The target is Immunity protein 70 from Microbacteriaceae, or possibly one domain of it.

Target sequence: MPSFRVGPISYTVGRADFLGSFFDTITVRLEDGSRGSRYPILASFYTAGELSSATAAIARDELRDVVDALSAFLPTDVVWDADDSTRRPPWGDEIAPSILTLADYHVTADGRRLHEVLDTALDASVRVQRPLRIA

Starting nanobody (VHH), numbered sequentially along the chain: QVQLQESGGGLVQPGGSLRLSCAASGSISDIVVHGWYRQAPGKQRELVAAITRRGRPFYADSVKGRFTISRDNAKNTVYLQMNSLKPEDTAVYYCTALVGEDHARYWGQGTQVTVSS

Modelled complex:
Amino acid sequence: MPSFRVGPISYTVGRADFLGSFFDTITVRLEDGSRGSRYPILASFYTAGELSSATAAIARDELRDVVDALSAFLPTDVVWDADDSTRRPPWGDEIAPSILTLADYHVTADGRRLHEVLDTALDASVRVQRPLRIA
Amino acid sequence: QVQLQESGGGLVQPGGSLRLSCAASGSISDIVVHGWYRQAPGKQRELVAAITRRGRPFYADSVKGRFTISRDNAKNTVYLQMNSLKPEDTAVYYCTALVGEDHARYWGQGTQVTVSS
Repeated sequence: MPSFRVGPISYTVGRADFLGSFFDTITVRLEDGSRGSRYPILASFYTAGELSSATAAIARDELRDVVDALSAFLPTDVVWDADDSTRRPPWGDEIAPSILTLADYHVTADGRRLHEVLDTALDASVRVQRPLRIA
Repeated sequence: QVQLQESGGGLVQPGGSLRLSCAASGSISDIVVHGWYRQAPGKQRELVAAITRRGRPFYADSVKGRFTISRDNAKNTVYLQMNSLKPEDTAVYYCTALVGEDHARYWGQGTQVTVSS
């Protein structure tokens, strides 16, 4: 199962298709289906599987804007598969009542908001000057 | 703790224009996103346009190029300029705002927009 990794530090994420749903949601809802057109550093991180510490601060700025923008959407606006809008999550369509916006839909396997975990990992990459990887 | 006051709805002919306003009052220091949803009879409520606290606008595909959202920070007011209106734009338009500290979403009472010849 994927994790975010900065040197010896590992951050729990979850299933690969769940991680992909976060980035597909950005592409469809915020980028008109054109991956990286507004958030090229985040898109590059996802597609390449790593991000240098030199660009991690830029990725943090992109992520802050993504979180604000996704807050305009309802959790039901999540995209499971950008290439197949009929694809549904493996666990069904039920969304916990405490999830109020699309920004908070994606929760890691250990119960944290995915965007907060990613921000923490990006911050760590900047501070310790090591790449952030999807492992 | 946030109140949303809408204005500007009404009846208009196809191809016409309307401008909606939504003023926010109360505990408004942490509005993350401010914007508009609409709901036509028998349909689900859908996002029309929103603007983030950083000033970035977002639009539904069905309104791009015809609608413009803008914000007046001094008045805590967002505007929706609706041009080239079509009968399918007929709906109740709801102002909405998300307040970040409480993760609370607020809704206005709604204003009717009717596009009819």

All structures and binding outcomes described here were computed, and none was measured.

The first variant changed G to R at position 100, in CDR3, and was strongly disfavored by the calculation. The glycine had made no consistent contact, and with arginine no reliable binding pose emerged. The contacts did not explain this, and the starting design remained the baseline.

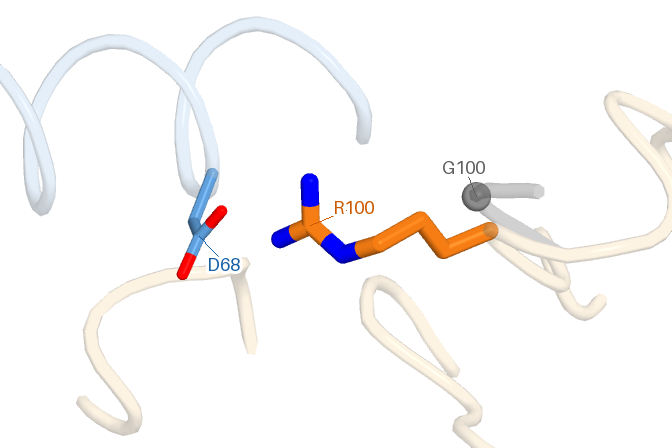
G to R at position 100, overlaid on the baseline pose near target D68, with the old side chain gray, the new one orange and target residues blue. These views use one predicted model apiece and draw its polar contacts as dashes; the text follows the consensus of the predictions, so the two can differ.

Combining V to F at position 33, R to D at position 54 and R to K at position 56 sharply decreased predicted affinity. In CDR1, V33 had rested against target S71 and A72. In CDR2, R54 had lain near the like-charged target R64, while R56 had formed a salt bridge with target D65. The variant had no dependable pose, and no single change could be blamed.

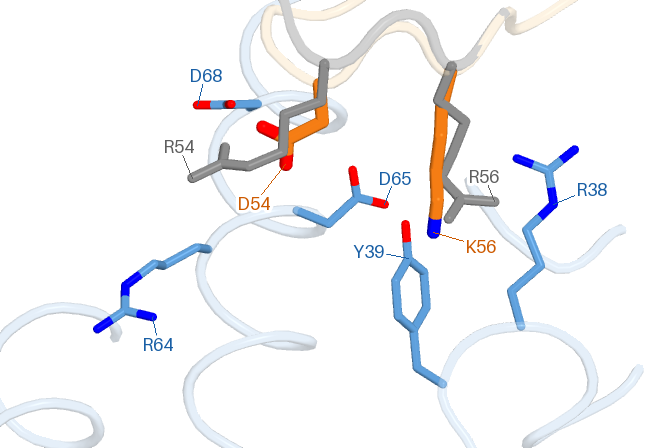
R to K at position 56 and R to D at position 54, overlaid on the baseline pose near target R38, R64, D65 and D68.

With T to D at position 52, the modelled interaction became much weaker. This CDR2 threonine had packed against D68 on a target helix. Aspartate would have brought two negative charges together, a plausible reason why the complex could no longer be placed with confidence.

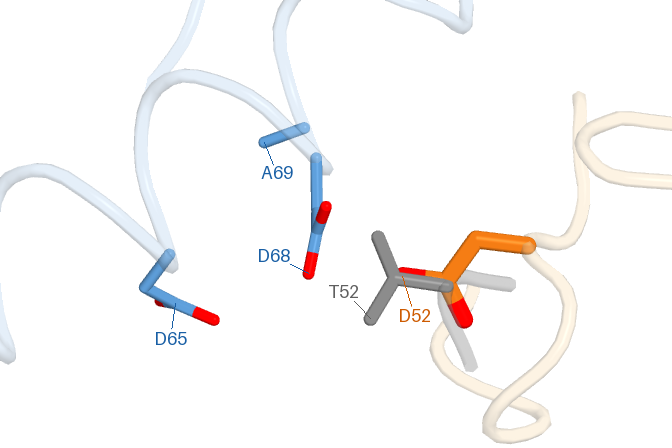
T to D at position 52, with target D65, D68 and A69.

V to M at position 33, T to N at position 52 and P to Q at position 57 were together predicted to destabilize the complex greatly. No convincing pose remained. The first two changes replaced compact side chains lying against target S71, A72 and D68, whereas P57 had only grazed target R38. Their separate effects were unresolved.

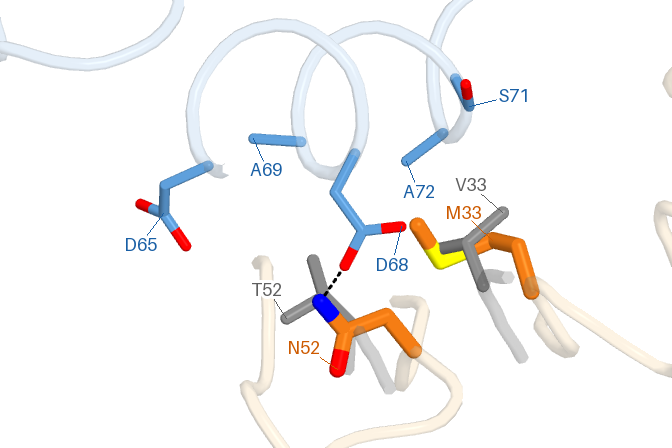
V to M at position 33 and T to N at position 52, with target D68, A69, S71 and A72.

Predicted binding was greatly reduced by R to L at position 105. The CDR3 arginine had donated a hydrogen bond to the backbone of target S71. A leucine side chain cannot do this, which may explain the lack of a well-defined pose.

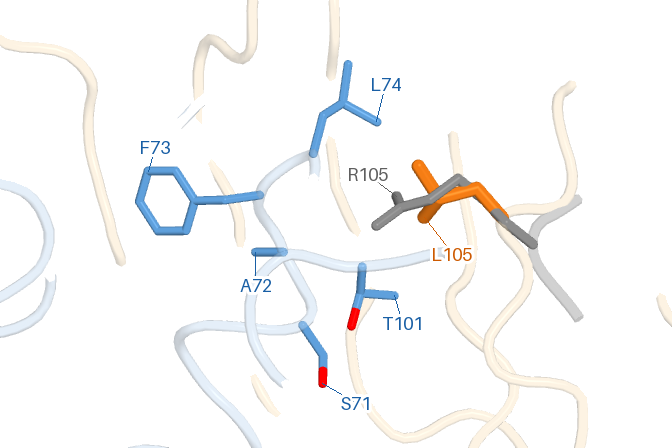
R to L at position 105, overlaid on the baseline pose near target S71, A72 and F73.

T to P at position 52 left predicted binding about unchanged. Proline gave up the contact with target D68, and the pose shifted. Binder V33 moved from target S71 and A72 to D68, and binder R53 stopped packing on D68. New hydrogen bonds joined the binder's R56 backbone to target R38 and binder H103 to target S71, perhaps offsetting the losses. The baseline kept threonine.

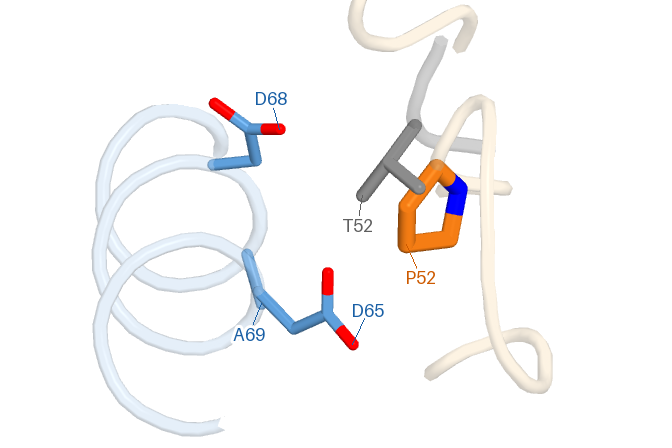
T to P at position 52, with target D65, D68 and A69.

The calculation was essentially indifferent to R to K at position 54. Lysine kept the positive charge but packed against target D65, whereas arginine had sat near target R64. Relieving that apparent repulsion brought no clear benefit, and the change was not retained.

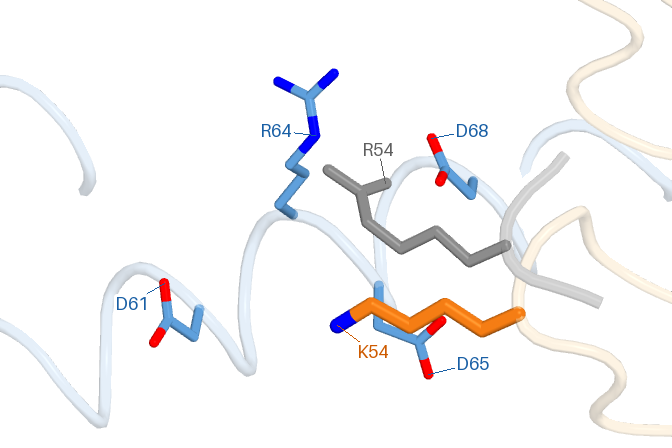
R to K at position 54, with target R64, D65 and D68.

R to T at position 105 made the modelled interaction far weaker, leaving no trustworthy pose. Threonine can form hydrogen bonds but is much shorter than arginine. Taken with the leucine result, this suggested that bonding to the backbone of target S71 required reach as well as a donor.

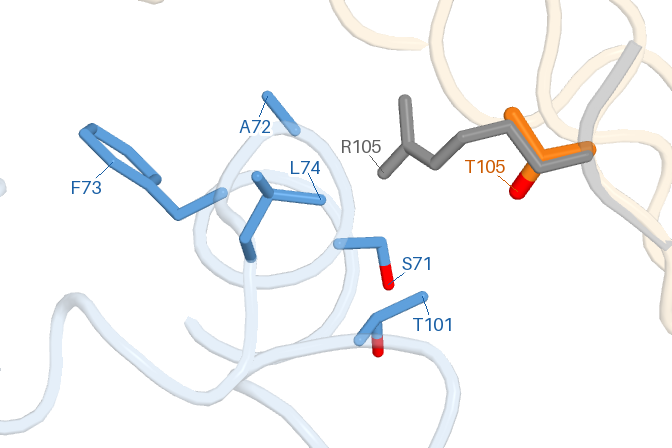
R to T at position 105, overlaid on the baseline pose near target S71, A72 and F73.

A variant with R to G at position 54, F to G at position 58 and L to R at position 98 was heavily disfavored by the calculation. In CDR2, F58 had packed against target L30, R38 and A69, and in CDR3, L98 had touched target T101. Lost hydrophobic packing or a more flexible CDR2 could each have contributed to the absence of a reliable pose.

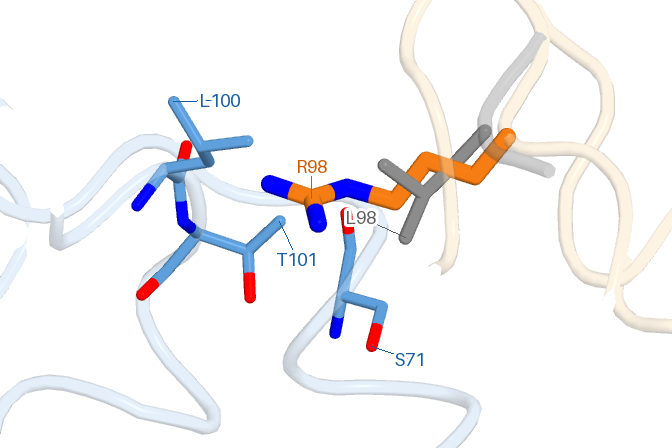
L to R at position 98, overlaid on the baseline pose near target S71, L100 and T101.

Predicted affinity also fell steeply with L to E at position 98 alone, and the pose became uncertain. Glutamate put a charge where leucine had packed against target T101. Shielding a carboxylate from water is costly, so the site probably suited an uncharged side chain better.

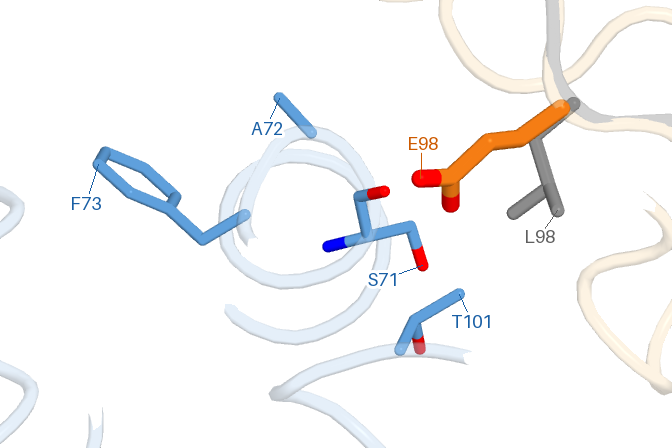
L to E at position 98, overlaid on the baseline pose near target S71, F73 and T101.

P to L at position 57 improved predicted binding, and this variant became the baseline. Proline had scarcely reached target R38, and leucine made no lasting contact, so the effect appeared indirect. Removing the proline ring may have let CDR2 settle differently. Binder F58 gained packing against target F73, and binder W107 against target L74, although the salt bridge between binder K64 and target D32 disappeared, as did the like-charge approach of binder D61 to that residue.

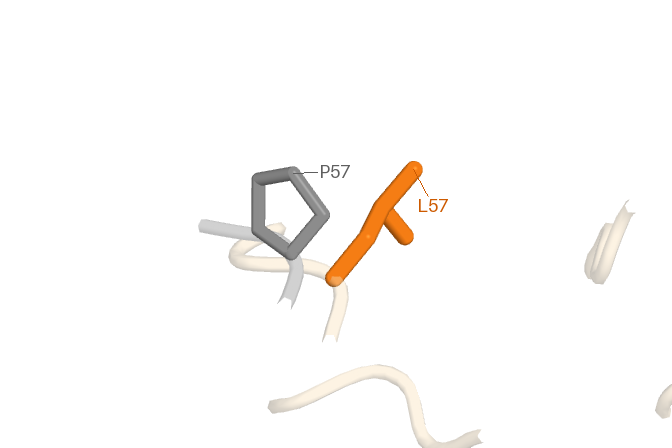
P to L at position 57, with no target residue close enough to be drawn.

F to Y at position 58 was predicted to destabilize the complex markedly. Phenylalanine in the new baseline had lain against target L30, A69, A72 and F73, but tyrosine kept only F73. Its hydroxyl was probably a poor fit for this nonpolar patch. Binder Y37 also lost its hydrogen bond to the backbone of target A72, and new hydrogen bonds from CDR2 to target D68 evidently did not compensate.

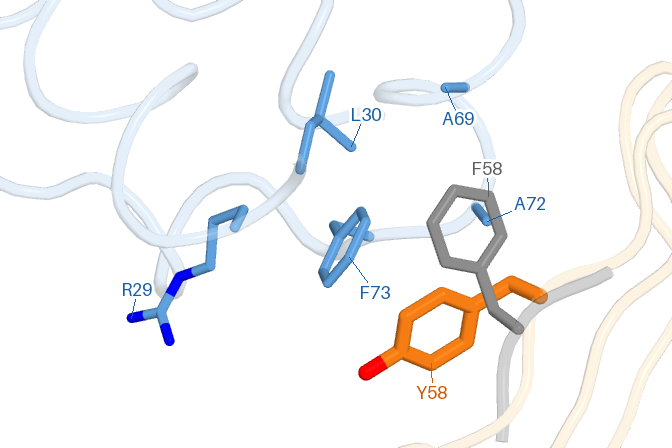
F to Y at position 58, with target L30, A69, A72 and F73.

With F to I at position 58, predicted affinity increased, and the change was carried forward. Isoleucine lost target L30 but retained A69, A72 and F73, suggesting that the patch needed hydrophobic packing without requiring a ring. Binder T52 and the backbone of binder R54 gained hydrogen bonds to target D68, while binder R53 lost its salt bridge there. The same hydrogen bonds had appeared with tyrosine, so they alone could not account for the gain.

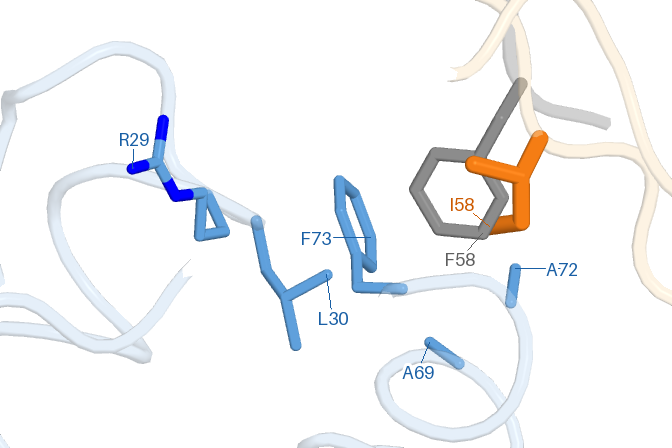
F to I at position 58, with target L30, A69, A72 and F73.

V to T at position 32, L to Y at position 98 and G to R at position 100 together strengthened the modelled interaction, giving a new baseline. Binder T32 packed against target D68, where valine had by then only brushed target S71. Binder Y98 spread across target S71, L100 and T101, whereas leucine in the previous baseline had touched only L100. Binder R100 formed a hydrogen bond with target S71 and a salt bridge with target D104, despite lying near target R113. The salt bridge from binder R53 to target D68 returned as the recently gained CDR2 hydrogen bonds were lost.

No single change could be credited. Arginine at position 100 had been strongly disfavored in the starting design, so its effect apparently depended on the other changes.

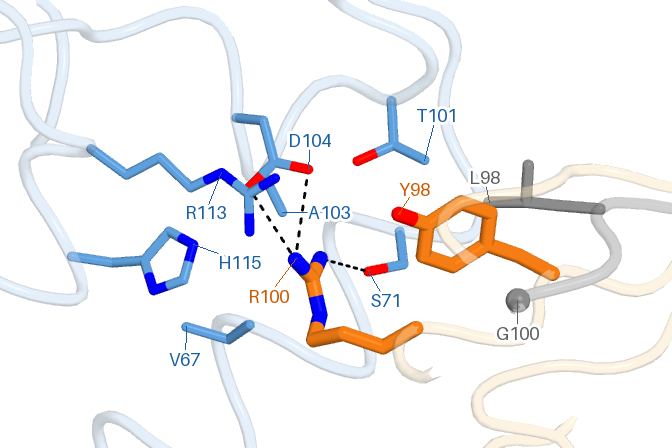
L to Y at position 98 and G to R at position 100, with target S71, T101, D104 and R113.

T to N at position 52, R to D at position 56 and Y to N at position 98 caused a large drop in predicted affinity, with no credible pose. Binder T52 had packed on target D68 and A69, and binder R56 had come to hydrogen-bond with target Y39 and the backbone of target L30. Aspartate could not donate such bonds, and asparagine lacked the broad surface of Y98, but these effects could not be separated.

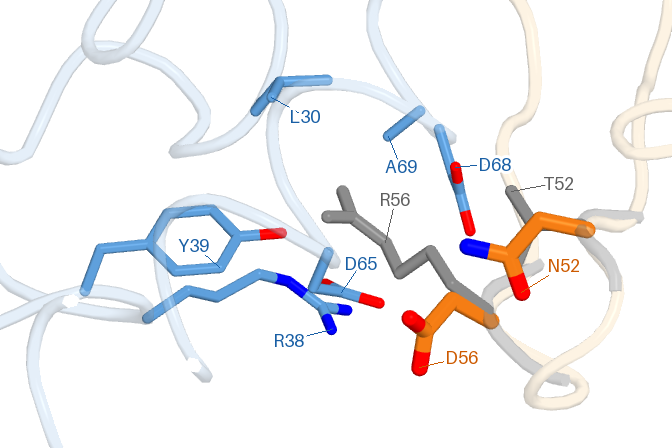
R to D at position 56 and T to N at position 52, overlaid on the baseline pose near target L30, R38, Y39, D68 and A69.

Y to G at position 98 greatly reduced predicted binding. Glycine retained none of the packing against target S71, L100 and T101, and binder T32 and R53 lost their contacts with target D68. New contacts from binder R105 and W107 did not make up the difference. The tyrosine ring therefore seemed to help seat the whole binder.

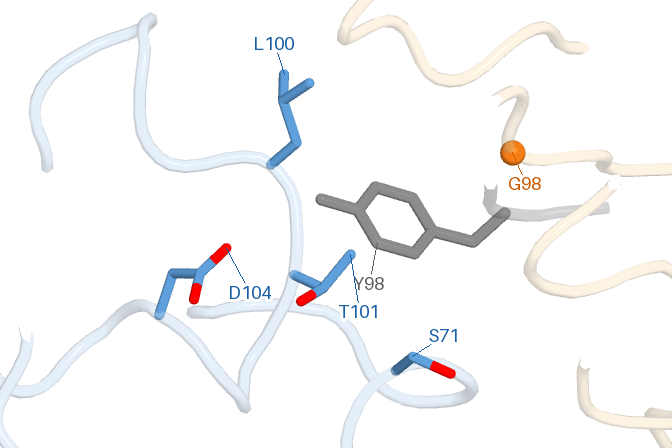
Y to G at position 98, with target S71, L100 and T101.

H to D at position 103, in CDR3, had no appreciable effect on predicted binding. Histidine had only skimmed target L100. Aspartate formed a salt bridge with target R113 but also approached target D104, so attraction and repulsion may have cancelled. The baseline kept histidine.

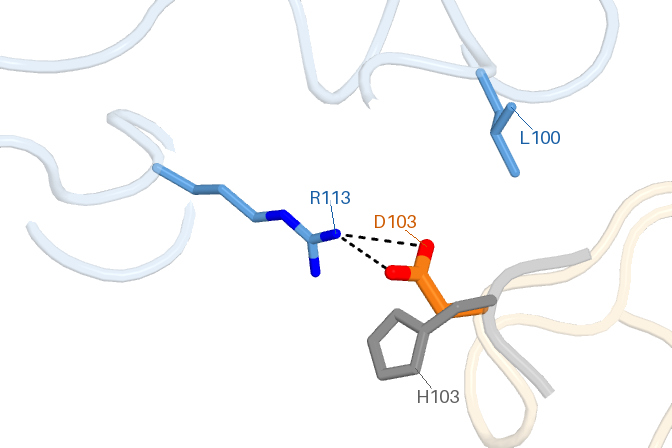
H to D at position 103, with target L100 and R113.

R to D at position 100 was strongly disfavored by the calculation and yielded no dependable pose. Reversing the charge removed the side chain that had bonded to target S71 and D104. Although target R113 was nearby, the result suggested that the acidic D104 mattered more at this position.

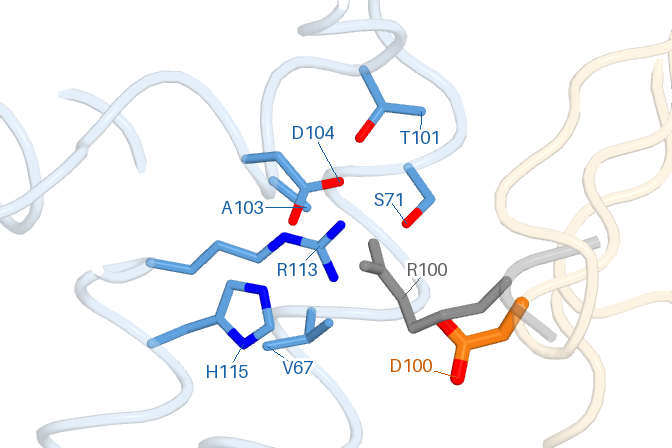
R to D at position 100, overlaid on the baseline pose near target S71, D104 and R113.

The best design overall carried V to T at position 32, P to L at position 57, F to I at position 58, L to Y at position 98 and G to R at position 100. Its predicted binding was far better than that of the starting design, and its interface was modelled with confidence.

Final sequence: QVQLQESGGGLVQPGGSLRLSCAASGSISDITVHGWYRQAPGKQRELVAAITRRGRLIYADSVKGRFTISRDNAKNTVYLQMNSLKPEDTAVYYCTAYVREDHARYWGQGTQVTVSS

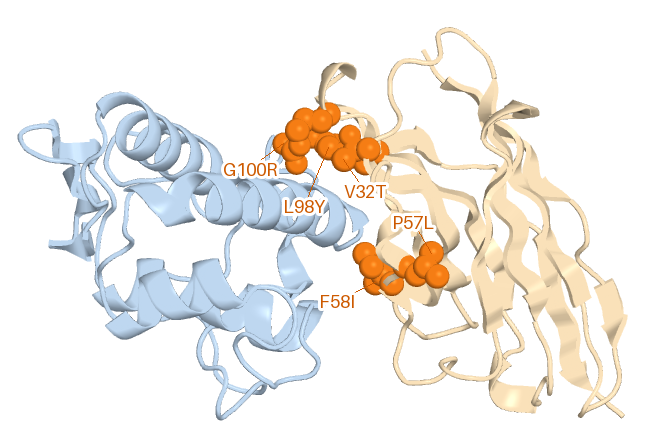
The final complex, with the target pale blue, the binder pale orange and side chains that differ from the start shown as orange spheres.

The predictions favored a binder that covered the target helix around D68, A69, S71 and A72 and reached the loops on either side. Compact residues at binder positions 32, 33 and 52 lay against this helix, and binder R53 paired with D68. Nonpolar isoleucine at position 58 suited target A69 and F73, alongside framework L47 on F73 and framework Y37 on L74. In CDR2, leucine was preferred to proline at position 57, and R56 supplied hydrogen bonds to target L30 and Y39. In CDR3, the calculations favored a large uncharged side chain at position 98, a long hydrogen-bond donor at position 105 and, in the company of the other retained changes, arginine at position 100 facing target D104.

The predictions argued against acidic residues at binder positions 52, 98 and 100, tyrosine at 58, glycine at 98 and shortening the arginine at 105. They also gave no reward for a new salt bridge that placed the same charge beside a like-charged target residue.